Designing a minibinder for the copper chaperone PCu(A)C

The target is the copper chaperone PCu(A)C from Actinomycetota, possibly a single domain of it.

Target sequence: MMKRNMKLKSIAVVAVLTIAFTSCSSDSESTTEESDATVETEVASTEVAAEATITVEDAWARTSPMDATVGAAYMNITSSADDALVGASVDTSVAMMTQVHETTTAADGSMGMQEIKSLPLLAGVKTELKPGGYHVMMMKLVKPLVVGETVSITLTFESGSTQIVEVPVLEEAP

Starting binder: SKEEYYKFIKELKKLAKEIKKDKGKGLSEEEIKEKFFMVYIAFGAPDDYEKFLIKIMRKFLKKAK

Here is the predicted structure of the unmutated complex.
Amino acid sequence: MMKRNMKLKSIAVVAVLTIAFTSCSSDSESTTEESDATVETEVASTEVAAEATITVEDAWARTSPMDATVGAAYMNITSSADDALVGASVDTSVAMMTQVHETTTAADGSMGMQEIKSLPLLAGVKTELKPGGYHVMMMKLVKPLVVGETVSITLTFESGSTQIVEVPVLEEAP
Amino acid sequence: SKEEYYKFIKELKKLAKEIKKDKGKGLSEEEIKEKFFMVYIAFGAPDDYEKFLIKIMRKFLKKAK
């Protein structure tokens, strides 16, 4: 890899071969052409759906007792484009602070968790937030989380998109 | 399960011991509660374990005073 050699012969100087390769690289494989046709069709005809789609499924929050100062919510997130979950919030009538957390295991086997600033979302891949893994942590709860209620959680993504999710409080995953 | 229950109780007692040692000095009651609930959430415990968490946590907080 010649990062300092961008001006080298193999990429910069041979304009004639570049012209031939640009023609070849655009049509060299039938599966590639099918992919290019799909991409070209999407670029040319999909102006109606201009932005990535983020889908949140199976969202739920666990119940909390009266003494609880923290709560947790879980969900499955799929984005049509590469993105990342970078924040979560709830109304201050629910909790004063909300973070995305990951469950950790210390060297001595002790369970813990830590805030993560970014949870990668790979295009088309379902990313699970579940008990014992990633979760939305609601901190400094103002009131208990009770079965039959919903919590409105606003998710913020690296792309700048936001999603408001109505999260039911349940005793177990839907 | 019986094994899952004992593992959960072991984690809570391990936390209690660590707080009592040196890390408990200067922590507020709210901070201590947060640590117990964080173990509960990290363990992925079923909701019916909540009562065991509360019993152990409250017992610890009484002794810490």

Every structure and effect described here comes from computer prediction, not from measurement.

What are the binder edits P46L and I54L likely to do to binding, relative to the parent (the best design so far, here the starting one)?

Prediction: Likely diminish it. In the parent, loop residue P46 grazes target R62, and I54 in helix 3 rests on target P65. The mutant cannot be placed reliably on the target. Losing proline may loosen the loop, but the two edits cannot be separated.

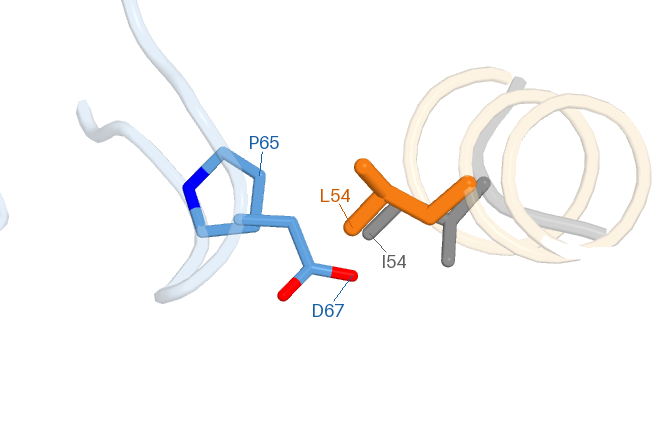
I54L near target P65 and D67, with the mutant overlaid on the parent's pose; the old side chain is gray, the new one orange and the target blue. The close-ups each come from a single predicted structure, whose polar contacts are dashed; the description keeps to bonds found in a majority of the models.

Relative to the parent, would I41V with A45K be expected to raise or lower binding?

Prediction: Lower it, most likely. I41 in helix 2 fills a largely nonpolar patch formed by target V70, G71, A72, M113, H135 and M137, while the loop backbone at A45 hydrogen-bonds to target R62. No dependable pose emerges. Valine may underfill the patch, and lysine may repel R62.

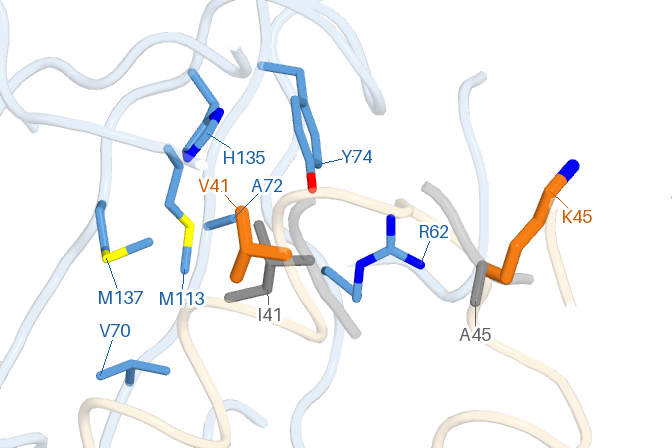
I41V and A45K with target R62, V70, A72, M113, H135 and M137.

Compare the E11Q, M38R mutant with the parent: which binds more tightly?

Prediction: The mutant, by a wide margin. E11 in helix 1 only skims target G109 to M111, whereas Q11 lies against S110 and M111 and hydrogen-bonds to the M111 backbone. Unlike glutamate, an amide can donate to a backbone carbonyl. In helix 2, R38 retains methionine's contacts with target M113 and M137. The new contacts point to Q11, though neither edit is tested alone. Both carry forward.

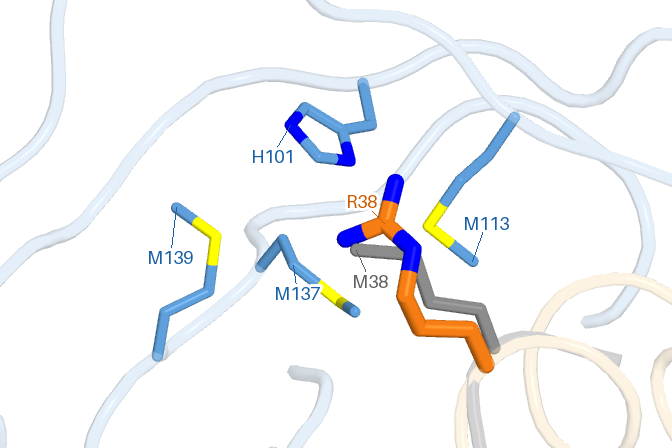
M38R with target H101, M113, M137 and M139.

Would you keep or drop R38P with I41V?

Prediction: Drop it; binding suffers badly. Both residues touch target M113 and M137 in the parent, and the mutant has no convincing pose. Proline probably disrupts helix 2, while valine again shortens a central side chain.

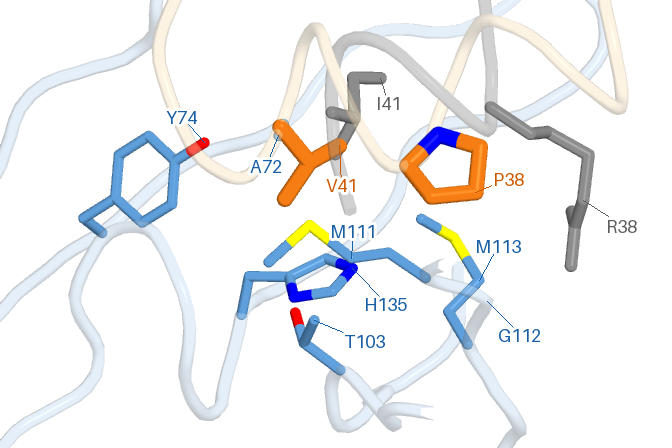
R38P and I41V with target A72, Y74, M113 and H135.

Gain, loss or no change from K14L with D47V?

Prediction: Gain. K14 in helix 1 gives up a salt bridge to target D108, and L14 settles against S110. D47 in helix 3 gives up one to target R62, and V47 adds contact with T63 while staying against E171. Exposed salt bridges are often worth little, and removing an acid beside E171 may relieve repulsion. Both edits join the parent.

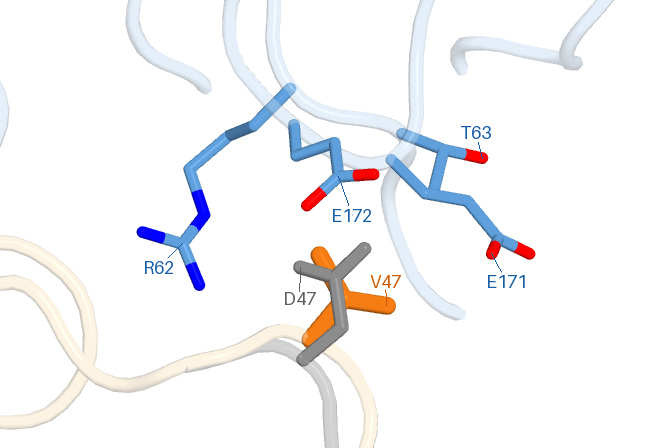
D47V with target R62, T63, E171 and E172.

Briefly: F37W with V39A, and binding?

Prediction: Impairs it severely. In helix 2, W37 meets the same target loop residues as F37, namely P65, D67 and A68, and A39 loses valine's faint touch on target M111. Such small contact changes do not explain the drop.

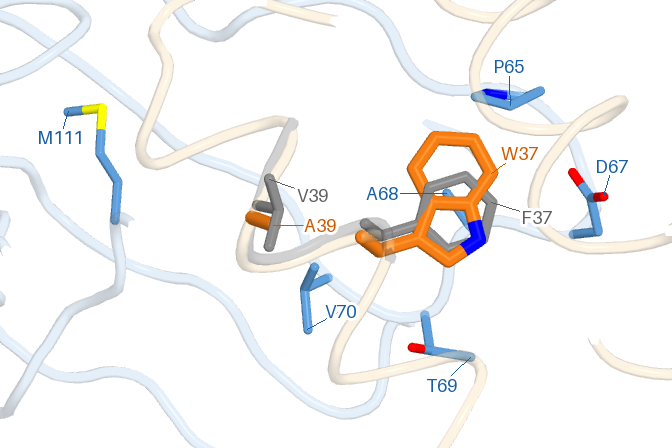
F37W and V39A with target P65, D67, A68 and M111.

What is L14F with F43L likely to do to binding?

Prediction: Likely diminish it. F14 extends leucine's contact with target S110 to D108 and G109, and L43 in helix 2 stays on target M111, as F43 does. A large ring may suit that polar loop poorly, but the contacts show no clear cause.

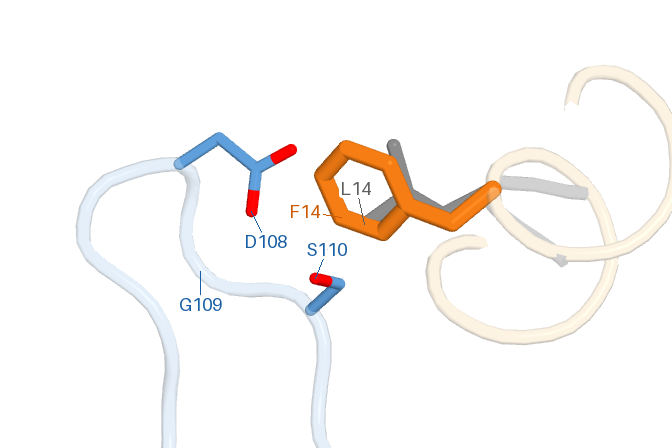
L14F with target D108, G109 and S110.

Would I41M with A45L be expected to raise or lower binding?

Prediction: Lower it sharply, most likely. M41 leaves isoleucine's patch for target R62 and S64, and its backbone bonds to Y74. L45 keeps the backbone bond to R62. Binder A42 trades its contact with target G112 for a backbone bond to G132, and binder R38 loses M137. Helix 2 appears to shift, perhaps because flexible methionine anchors it less well.

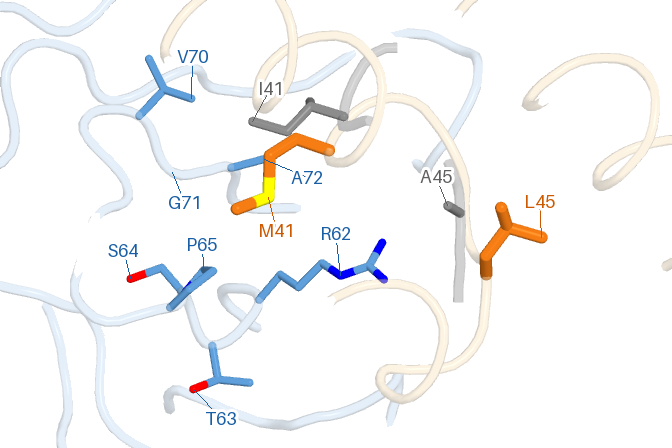
I41M and A45L with target R62, S64, V70, G71 and A72.

Which binds more tightly, the Y40F, I41Q mutant or the parent?

Prediction: The parent, by far. In helix 2, F40 still leans on target R62 but lacks the hydroxyl with which Y40 hydrogen-bonds to it. Q41 bonds to target Y74 and keeps only M137 from the original patch, while binder R38 loses M137. One new polar bond seems poor compensation.

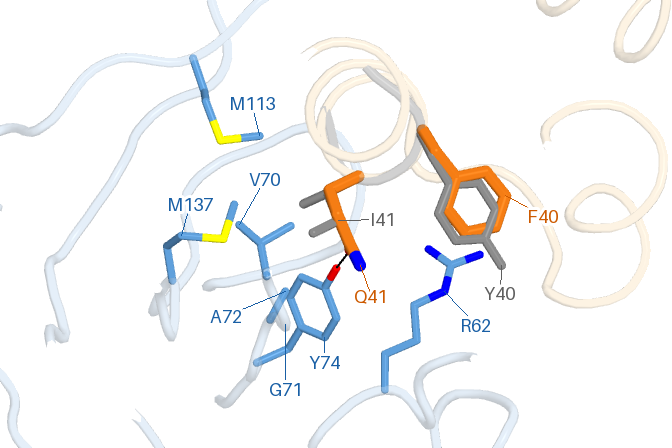
Y40F and I41Q with target R62, V70, A72, Y74 and M137.

Would you keep or drop F37R with Y40L?

Prediction: Drop it; binding suffers greatly. The edits remove the ring lying on the target's P65 loop and the ring holding R62, and no reliable pose remains. Arginine probably covers proline less well, and leucine's side chain cannot hydrogen-bond.

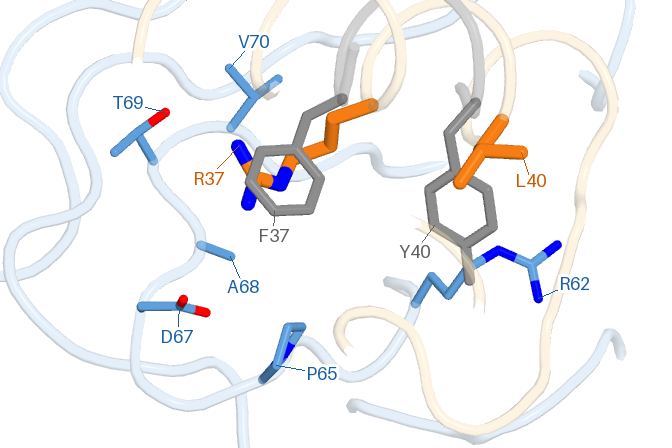
F37R and Y40L with target R62, P65, D67 and A68.

Gain, loss or no change from Q11F with E34S?

Prediction: A large loss. F11 still touches target M111 but forfeits glutamine's contact with S110 and its bonds to the G109 and M111 backbone. In helix 2, E34 rests on target V70, which the shorter S34 hardly reaches. Binder I41 also loses target H135, and A42 loses G112. Either edit could loosen the fit.

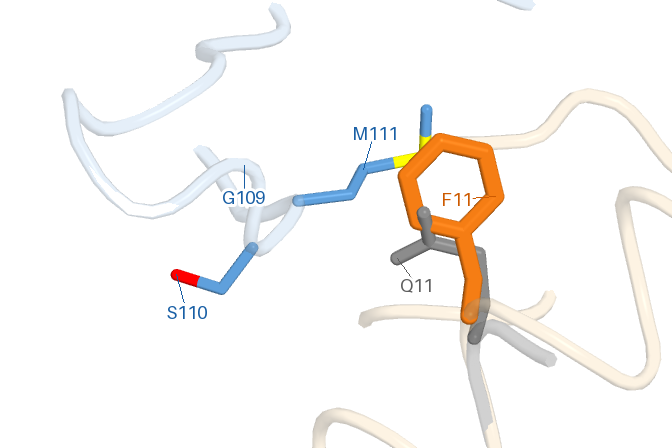
Q11F with target G109, S110 and M111.

Briefly: L14M with K33L, and binding?

Prediction: Impairs it greatly. In the parent, L14 sits on target S110, and K33 in helix 2 forms a salt bridge with target D67. The mutant's placement is uncertain. Leucine cannot pair with D67, a plausible cause, although M14 may contribute.

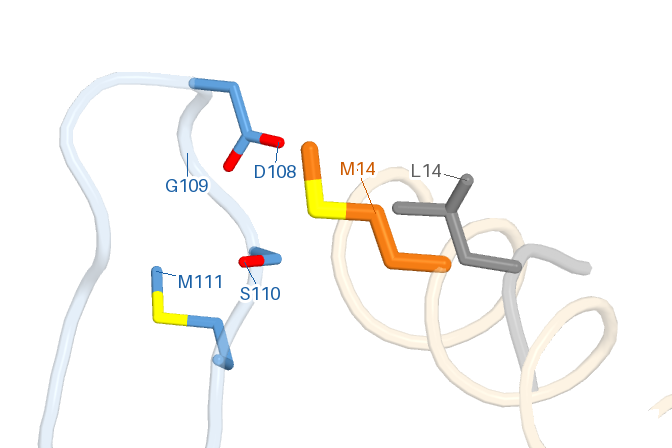
L14M with target D108, G109, S110 and M111.

What is F37H with M57F likely to do to binding?

Prediction: Likely diminish it a great deal. The smaller, more polar H37 keeps target P65 and A68 but loses D67, and F57 in helix 3 loses methionine's slight contact with D67. New bonds form from the backbone of binder I41, A42 and G44 to target Y74, G132 and R62. However, I41 leaves H135 and M137, and A42 leaves G112, suggesting that helix 2 slips from its seat.

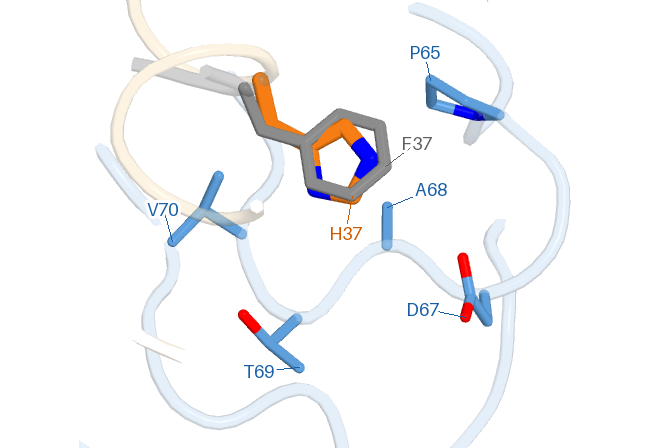
F37H with target P65, D67, A68, T69 and V70.

Would I41K with I54Y be expected to raise or lower binding?

Prediction: Lower it greatly, most likely. No trustworthy pose is found. Binder I54 only brushes target P65 in this parent, whereas I41 is central, so the cost of burying lysine's charge in a nonpolar patch is the likelier cause.

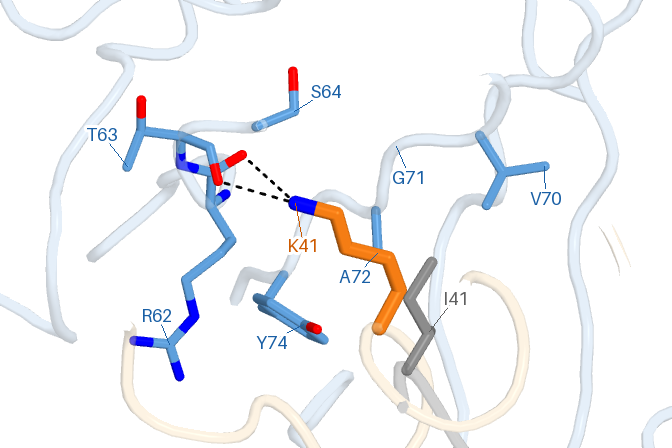
I41K with target R62, V70, G71, A72 and Y74.

Which binds more tightly, the Q11F, F37W mutant or the parent?

Prediction: The parent, by a long way. The mutant has no settled position on the target. Phenylalanine cannot make Q11's bonds to the target backbone, and tryptophan may crowd the P65 loop where F37 lies. Each edit also appears in an earlier losing pair.

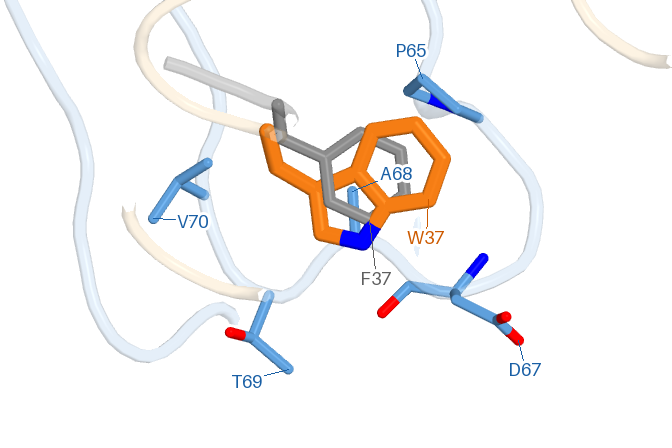
F37W with target P65, D67, A68, T69 and V70.

Would you keep or drop E34S with A45G?

Prediction: Drop it; binding suffers. S34 again weakens the contact with target V70. G45 preserves the backbone bond to target R62, and binder V47 gains contact with R62. Lost packing or a floppier loop could be responsible.

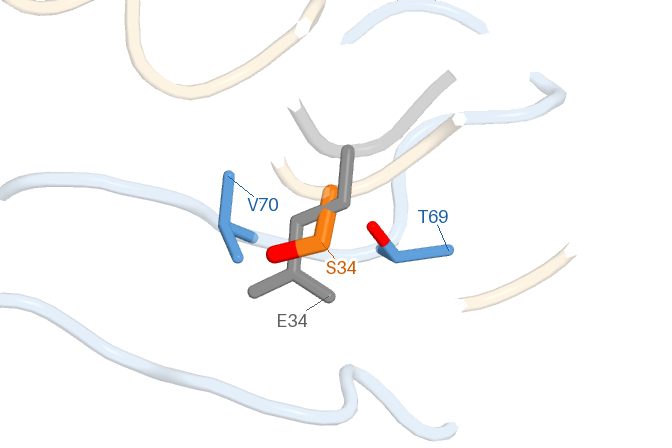
E34S with target T69 and V70.

Gain, loss or no change from F43V with I54L?

Prediction: Gain. F43 presses on target M111, while the smaller V43 only grazes M111 and G132. L54 lightly touches target D67 as well as P65, and binder V47 gains R62. Less bulk may let the binder settle, though the contacts offer little explanation. The result also casts suspicion on P46L for the earlier loss with I54L, albeit in a different parent. Both edits carry forward.

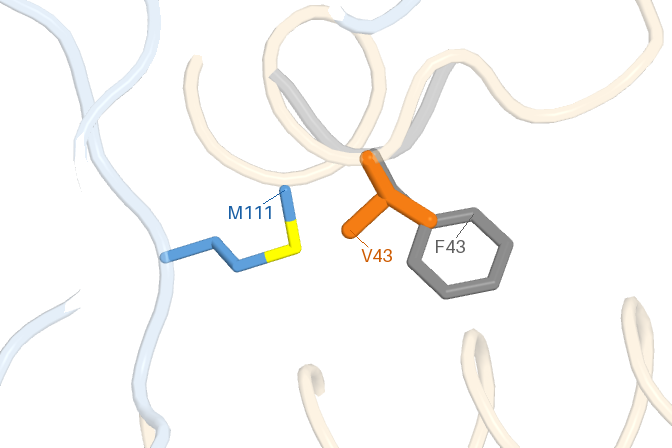
F43V with target M111.

Briefly: F37W with L54M, and binding?

Prediction: Impairs it. W37 keeps target P65 and A68, but both W37 and M54 lose contact with D67, and binder K33 loses its salt bridge there. Binder L14 and V43 gain packing on target G109 and M111, apparently too little to compensate. The parent stays.

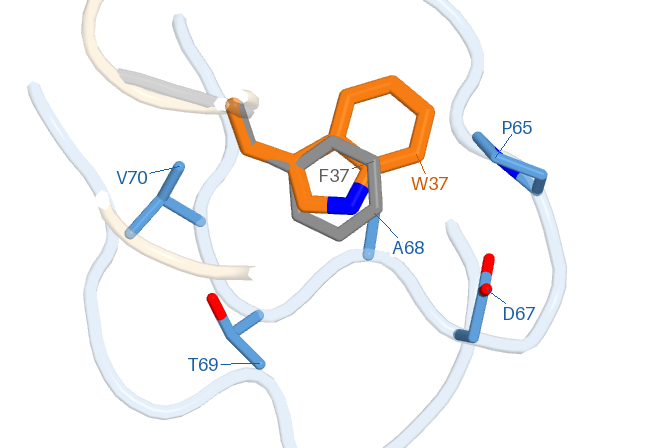
F37W with target P65, D67, A68, T69 and V70.

The best design overall carries E11Q, K14L, M38R, F43V, D47V and I54L. It has a confidently modelled interface and is predicted to bind far better than the starting binder.

Final binder: SKEEYYKFIKQLKLLAKEIKKDKGKGLSEEEIKEKFFRVYIAVGAPVDYEKFLLKIMRKFLKKAK

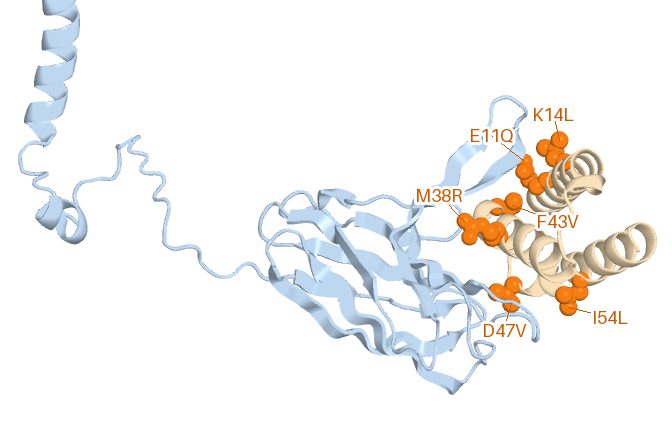
The final complex, with the target pale blue, the binder pale orange and the changed side chains as orange spheres.

Because the edits come in pairs, preferences at single positions are inferences. The predictions favor an interface built on helix 2, with isoleucine at binder position 41 filling the patch around target V70, A72, M113 and M137. Beside it, they favor phenylalanine at 37 on the P65 loop, tyrosine at 40 bonding to R62, lysine at 33 pairing with D67, and long side chains at 34 and 38 reaching V70 and M137.

At the edges, they favor glutamine at binder position 11 for the target's G109 to M111 backbone, leucine at 14 and 54, and valine at 43 and 47, with the A45 and P46 loop left intact. They disfavor shorter, more flexible, polar or charged replacements at 41, tryptophan, histidine or arginine at 37, phenylalanine at 11, and proline within helix 2.